Biochemist: This site on the DUF4326 domain-containing protein from Deinococcus mixes positively charged side chains with a tryptophan and other nonpolar groups, mostly on loops. How does a 63-residue minibinder satisfy both kinds of chemistry?

The target is: MSNIKIVNVRHWKGEEGWSGIYCGRGRAPHGMEAAGLGNPLKVGQGYTQGEAAAAYLPHLRKRCRTDTHERRTVLALARRYHAGENLALACWCSPKPCHCEAIQADVVGFAGRM

The starting binder is: MSLEEIVEQADPMSPAERRRVLRELRRMFDELERRAESGEVSFSDIAEFMTEIFDAMHRLEAA

Structure prediction before any mutation:
């Protein structure tokens, strides 16, 4: 049985049997794979951190309806999760609400339809 | 000194200089995190800076 969780990069030192997937903007920290799923919604554009995180879910779902980078990435992660790989979705903001919650939901959702 | 210069100079640093720089990097990282947690800035907006500092600390700790 595979597992998926959200971790803060600051506190995650790597775990044997887990793949660290960096979901923030920019380059992945050492020891992690970049997903390129950074939240494009900035606080200075009328969004708080929680509002930006909440808005990411419908954004991601819209992107996943067509052949986008976001769809291809989420599906690739879902296939890995379905196949038994343990995934740590990493950001700097956990445990505060963040866009990784939307990514986790979509990965699990797609994997459940496989 | 920029974060790029710190990384480029890590190997020639004395142990005392490495410890001093590590303490400063930890202070910078903690301050950025505090500001983001308070809502002064967003985590998304500072993510690249946090990654750069985090990786710099890792390099110096591995030395």
């Amino acid at each position: 049985m595979s597992n998926i969780k959200i971790v803060n990069v600051r506190h995650w030192k790597g775990e044997e049997g887990w793949s660290g997937i960096y979901c923030g903007r920019g380059r992945a920290p050492h020891g992690m794979e970049a997903a390129g799923l950074g939240n494009p919604l900035k606080v200075g554009q009328g969004y708080t951190q929680g509002e930006a995180a909440a808005a990411y879910l419908p954004h991601l779902r819209k992107r996943c309806r067509t052949d986008t980078h976001e769809r291809r990435t989420v599906l690739a992660l879902a296939r890995r999760y379905h196949a038994g790989e343990n995934l740590a979705l990493a950001c700097w903001c956990s445990p505060k609400p963040c866009h990784c919650e939307a990514i986790q939901a979509d990965v699990v959702g797609f994997a459940g339809r496989m | 000194m920029s974060l790029e210069e710190i990384v480029e100079q890590a190997d020639p640093m004395s142990p005392a200089e490495r410890r001093r720089v590590l303490r400063e990097l930890r202070r910078m990282f903690d301050e950025l995190e505090r500001r983001a947690e308070s809502g002064e800035v967003s985590f998304s907006d500072i993510a690249e800076f946090m990654t750069e500092i985090f990786d710099a600390m890792h390099r110096l700790e591995a030395a």

Structural biologist: It starts with helices 2 and 3 against the site, their acidic residues pairing with target R10 and R25 and their nonpolar residues gathering around target W92. All structures and outcomes here are computed predictions, so experiments might show something different.

Biochemist: In the first trial, how does H to K at position 58 compare with the starting binder?

Structural biologist: It is predicted to bind more weakly. Binder H58, on helix 3, lies against target H30 and hydrogen-bonds to it. The lysine variant has no reliable pose, so I can only infer that a flexible, charged chain replaces that ring poorly.

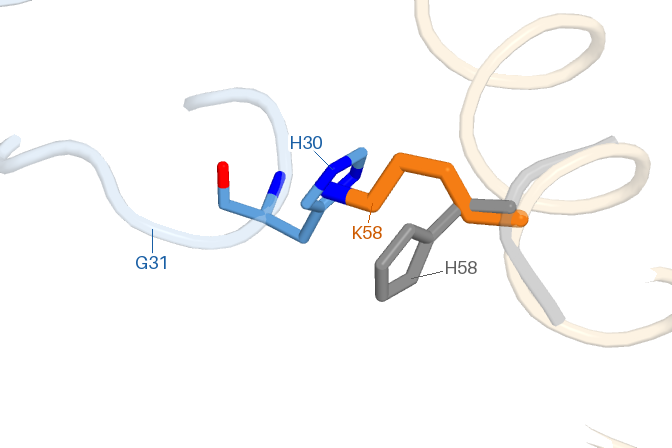
H to K at position 58, overlaid on the earlier design's pose near target H30 and G31, with the old side chain gray, the new one orange and target residues blue. Only one of the repeated predictions is pictured each time, with dashes for its possible hydrogen bonds; the description keeps to bonds found in a majority of the models.

Biochemist: What does H to Q at position 58 do to complex formation?

Structural biologist: Complex formation is predicted to be disfavoured. Glutamine can form hydrogen bonds, yet no convincing pose emerges. Histidine's flat shape against target H30 may matter alongside its polarity.

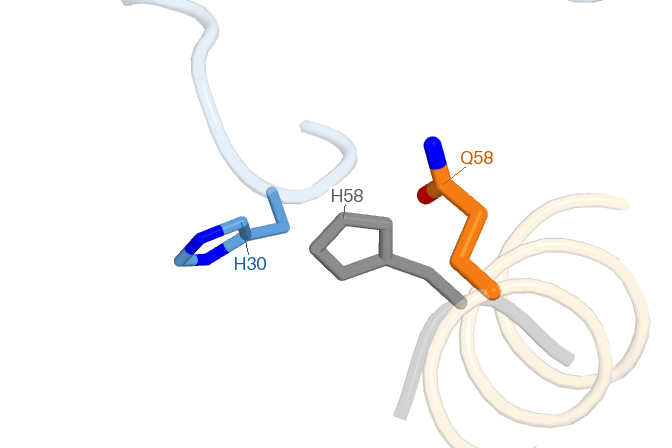
H to Q at position 58, beside target H30.

Biochemist: True or false: E to Q at position 33 boosts affinity.

Structural biologist: False; predicted affinity stays about level, and the start remains the running best. This helix 2 residue still rests against target R10, with a hydrogen bond replacing the salt bridge, so the charge seems dispensable. Binder T51 also loses its hydrogen bond to target W92.

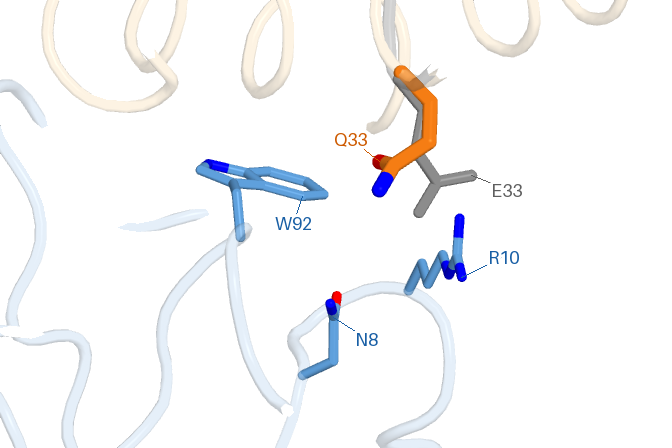
E to Q at position 33, with target N8, R10 and W92.

Biochemist: Does E to S at position 33 strengthen the binder's hold?

Structural biologist: No, modelled binding gets weaker, and the binder's placement becomes uncertain. Serine is probably too short to meet target R10 as glutamate and glutamine do.

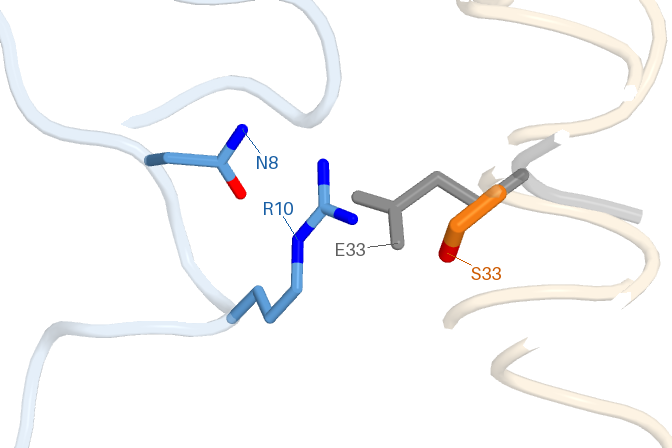
E to S at position 33, with target N8 and R10.

Biochemist: Tell me what F to W at position 29 does to affinity.

Structural biologist: It lowers predicted affinity sharply. Binder F29, on helix 2, sits against target R10 and W92. Tryptophan gives no dependable pose, perhaps because its larger, rigid ring system cannot fit there.

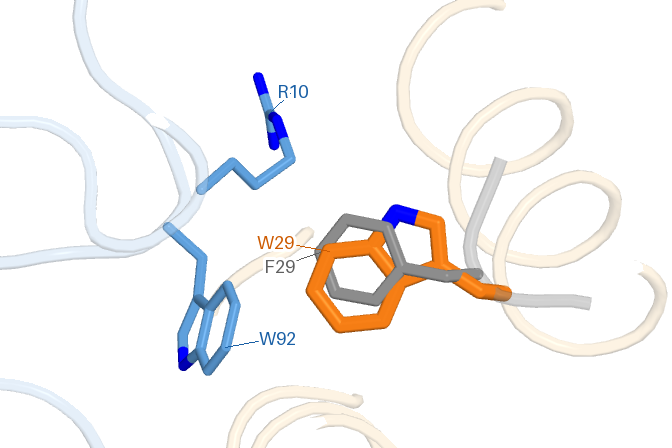
F to W at position 29, with target R10 and W92.

Biochemist: Does the variant with A to N at position 47 lose affinity?

Structural biologist: Yes, a large loss is predicted. Binder A47, on helix 3, only grazes target Y22, R25 and W92. The asparagine variant cannot be placed reliably, which suggests little room for a larger, polar group.

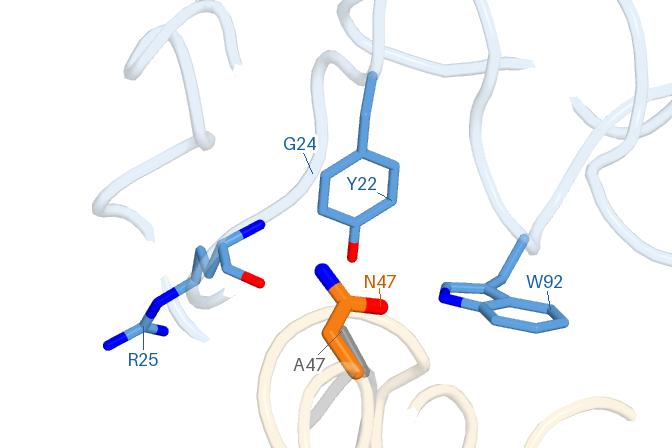
A to N at position 47, with target Y22, G24, R25 and W92.

Biochemist: How does F to M at position 29 compare with the running best?

Structural biologist: It is predicted to bind far more tightly and becomes the running best. Methionine keeps the contacts with target R10 and W92, and binder F43 gains one with target Q49. Meanwhile, binder E33 stops packing against target R10, binder D55 leaves target P29, and binder T51 loses its hydrogen bond to target W92. Those contacts alone don't explain the gain. A flexible nonpolar chain may simply fit better than either aromatic side chain.

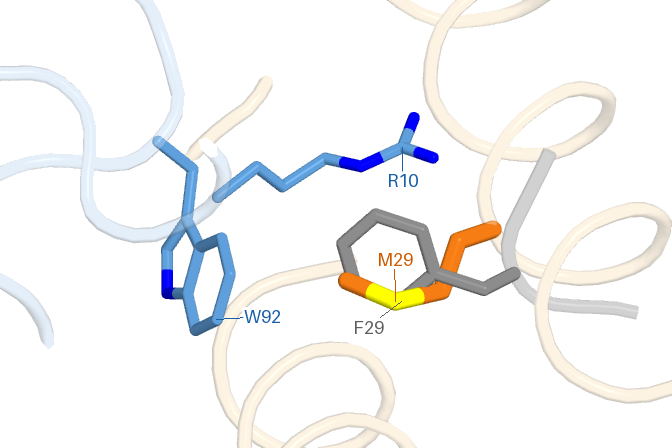
F to M at position 29, with target R10 and W92.

Biochemist: With M29 carried forward, predict the effect of H to K at position 58.

Structural biologist: Complex formation is again predicted to be disfavoured. Histidine's packing and hydrogen bond with target H30 disappear, and lysine finds no lasting partner on the target.

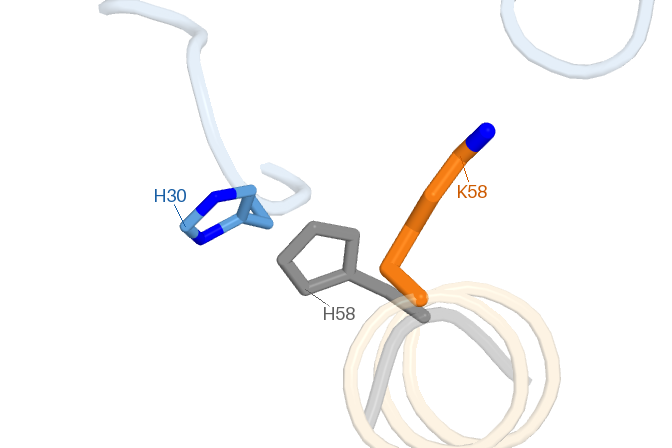
H to K at position 58, beside target H30.

Biochemist: True or false: E to R at position 4 boosts affinity.

Structural biologist: False; computed affinity hardly moves, and the substitution is not kept. Neither side chain makes persistent contact with the target from helix 1, which probably explains why reversing the charge matters so little.

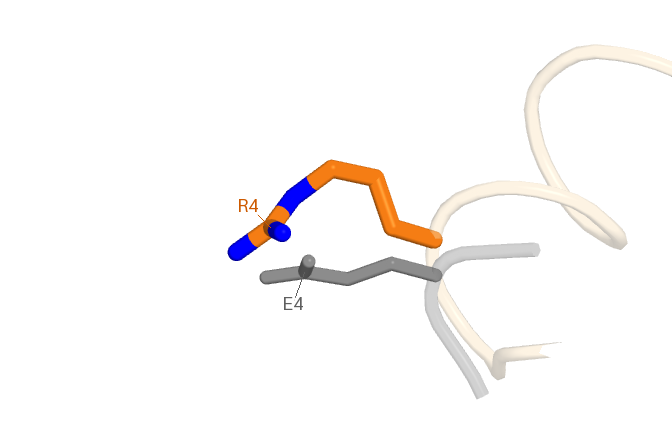
E to R at position 4, with no target residue near enough to be drawn.

Biochemist: Does S to D at position 44 strengthen binding?

Structural biologist: Yes, predicted binding strengthens, making this the running best. Near the start of helix 3, aspartate keeps serine's contact with target R25 and adds target N39. Its negative charge plausibly suits the nearby arginine, though it forms no salt bridge. Elsewhere, binder R26 gains a backbone hydrogen bond with target R10, binder E33 settles against R10 again, and binder F43 meets target K96, so the benefit may be spread across the interface.

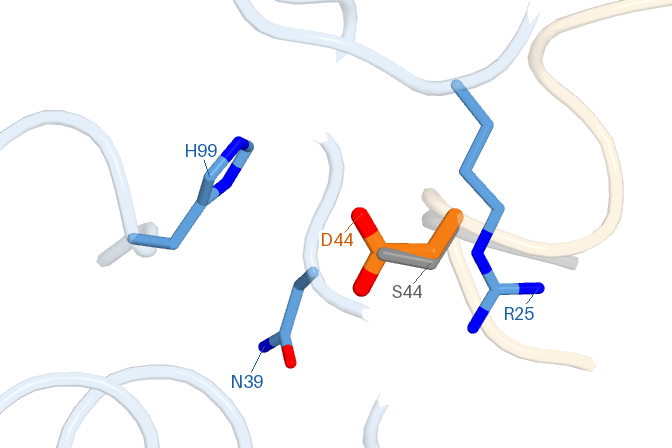
S to D at position 44, with target R25, N39 and H99.

Biochemist: With M29 and D44 in place, what does F to H at position 54 do to affinity?

Structural biologist: It lowers the expected affinity. Binder F54, on helix 3, covers a nonpolar patch of target V9, P29 and W92. Histidine retains V9 and W92 but loses P29, and binder E33 loses its packing with target R10. The smaller, more polar ring seems a poorer match for the patch.

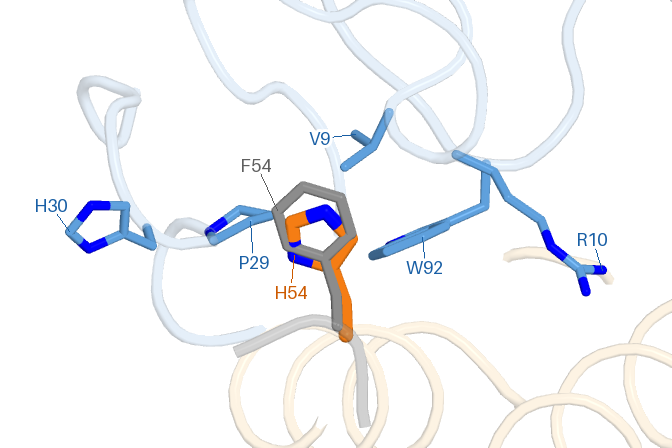
F to H at position 54, with target V9, R10, P29, H30 and W92.

Biochemist: Does A to W at position 47 cost affinity?

Structural biologist: Yes, the predicted cost is large. In the running best, alanine's methyl group nestles against target R25. Tryptophan yields no trustworthy pose, presumably because its bulk keeps helix 3 from seating.

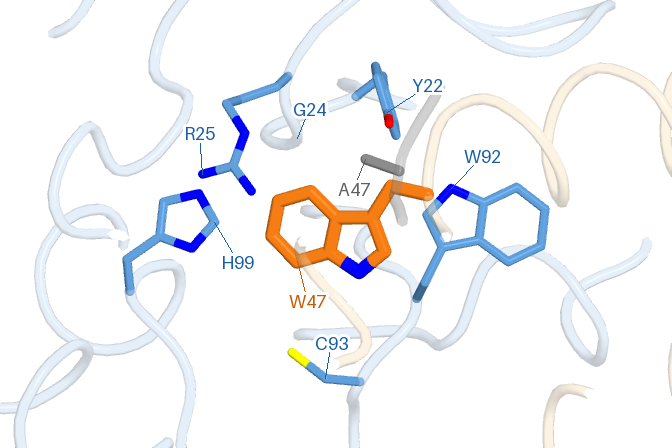
A to W at position 47, with target Y22, G24, R25, W92, C93 and H99.

Biochemist: How does the variant with E to D at position 33 bind?

Structural biologist: More weakly than the running best, by prediction. Glutamate's packing and salt bridge with target R10 give way to glancing contact with target R10 and W92, and binder R26 loses its backbone hydrogen bond. Aspartate keeps the charge but is shorter, so together with glutamine and serine, it suggests that reach matters more than charge.

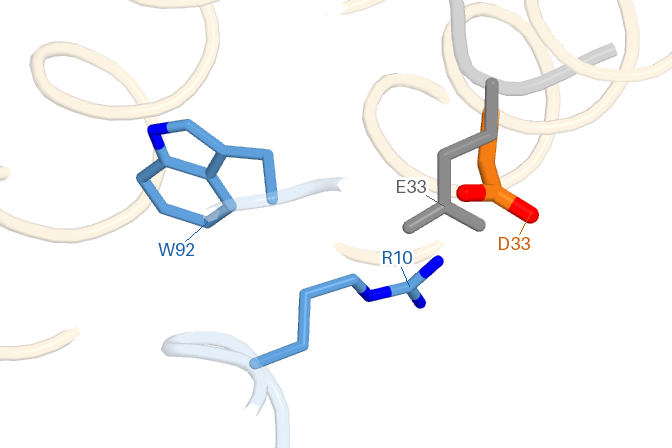
E to D at position 33, with target R10 and W92.

Biochemist: What do you expect for the complex with E to D at position 48?

Structural biologist: Its formation is predicted to be disfavoured. Binder E48 extends from helix 3 to lie against target G26, whereas aspartate only brushes target R25, G26 and R27. The extra methylene apparently helps it reach that loop.

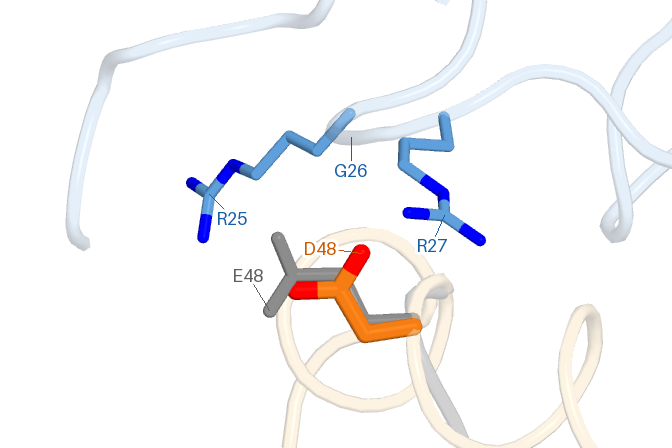
E to D at position 48, with target R25, G26 and R27.

Biochemist: True or false: E to D at position 52 raises affinity.

Structural biologist: False; modelled affinity stays roughly level, so E52 remains. On helix 3, glutamate scarcely meets target R27, while aspartate forms a salt bridge with it. The cost of shedding water from both charges may offset their attraction.

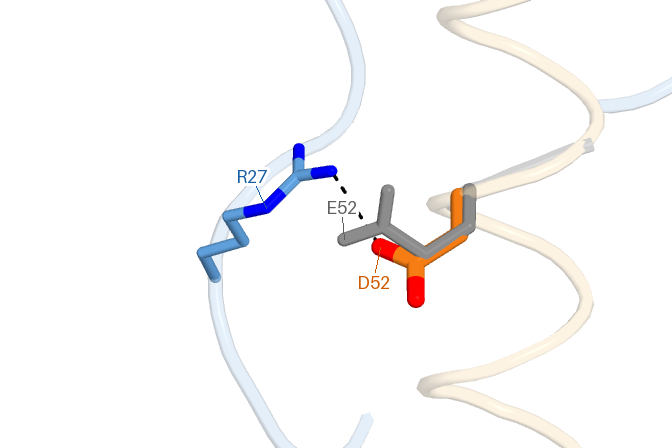
E to D at position 52, beside target R27.

Biochemist: Does F to I at position 54 tighten the hold?

Structural biologist: No, predicted binding gets much weaker. Isoleucine touches target W92 but loses V9 and P29. Binder M29 also parts from target W92, and the hydrogen bonds from binder R26 to target R10 and binder H58 to target H30 vanish. Being nonpolar seems insufficient here; a broad, flat ring may also steady the surrounding contacts.

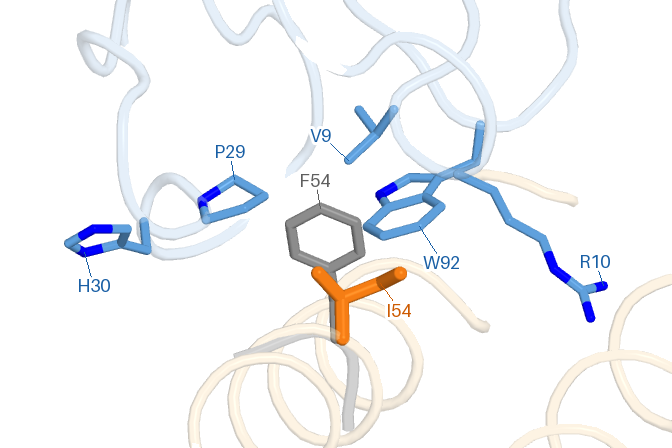
F to I at position 54, with target V9, R10, P29, H30 and W92.

Biochemist: Tell me what M to A at position 50 does to affinity.

Structural biologist: It greatly lowers computed affinity. This helix 3 position contacts target W92 before and after, although binder R26 loses its backbone hydrogen bond with target R10. The contacts hardly explain so large a drop, but alanine probably leaves empty space that methionine fills.

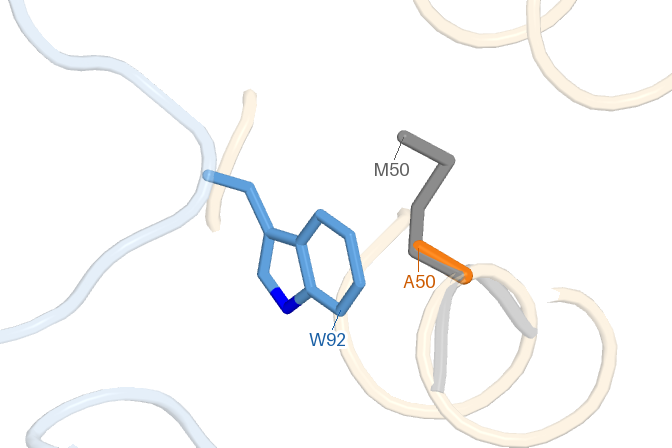
M to A at position 50, beside target W92.

Biochemist: Is affinity lost with A to I at position 47?

Structural biologist: Yes, a steep fall is predicted. Where alanine fits against target R25, isoleucine gives no credible pose. Polar, aromatic and branched replacements all fare badly, which points to size as the likely limit.

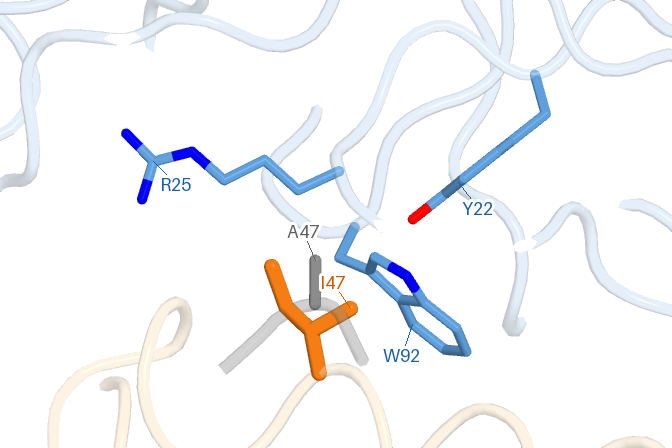
A to I at position 47, with target Y22, R25 and W92.

Biochemist: How does M to V at position 50 compare with the running best?

Structural biologist: It is predicted to bind far more weakly. Valine still meets target W92, but binder M29 no longer does. Binder F43 loses target Q49, and binder R26 loses its backbone hydrogen bond with target R10. Like alanine, valine seems too short to fill methionine's place.

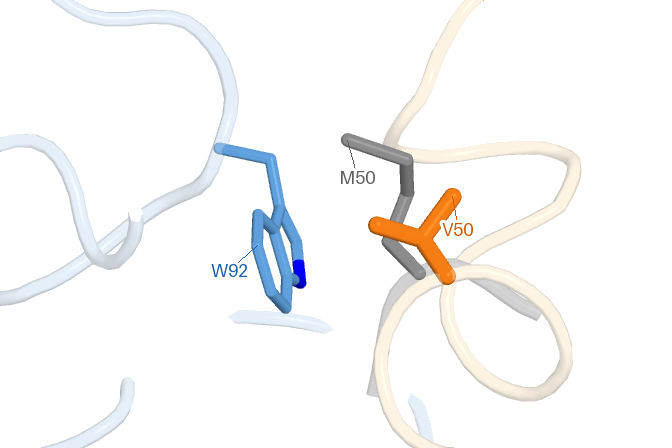
M to V at position 50, beside target W92.

Biochemist: Which design is best overall?

Structural biologist: The one carrying F to M at position 29 and S to D at position 44, which is predicted to bind far better than the start.

Its sequence is: MSLEEIVEQADPMSPAERRRVLRELRRMMDELERRAESGEVSFDDIAEFMTEIFDAMHRLEAA

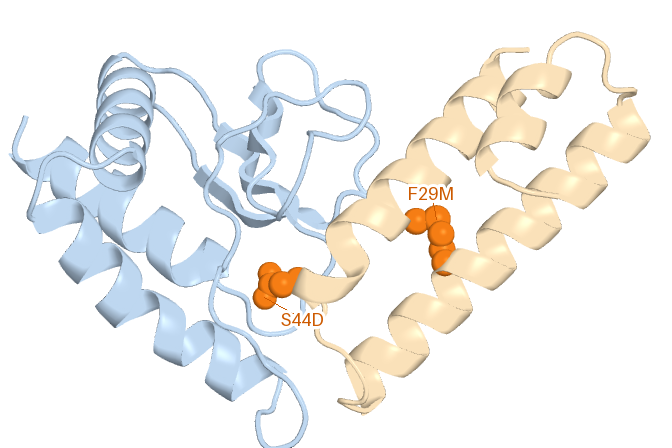
The whole final complex, with the target pale blue, the binder pale orange and the changed side chains, M29 and D44, as orange spheres.

Biochemist: So what does this target want from a binder?

Structural biologist: The predictions favour a closely fitted nonpolar cluster around target W92: flexible methionine at binder position 29, long methionine at 50, and phenylalanine at 54 to span target V9 and P29 as well. Binder F43 joins that cluster, and position 47 does best as a small alanine.

Around it, they favour aspartate at 44 near target R25 and N39, glutamate's reach at 48, histidine at 58 against target H30, and glutamate or glutamine at 33 to meet target R10. Binder D30, D45 and D55 form salt bridges with target R10, R25 and R27 respectively, although no trial tests them or F43.

The predictions argue against added bulk at 29 or 47, shorter side chains at 33, 48 or 50, and giving up the phenyl ring at 54 or the histidine at 58. Despite the site's positive charges, an added salt bridge need not help, and side-chain length and shape appear to matter at least as much.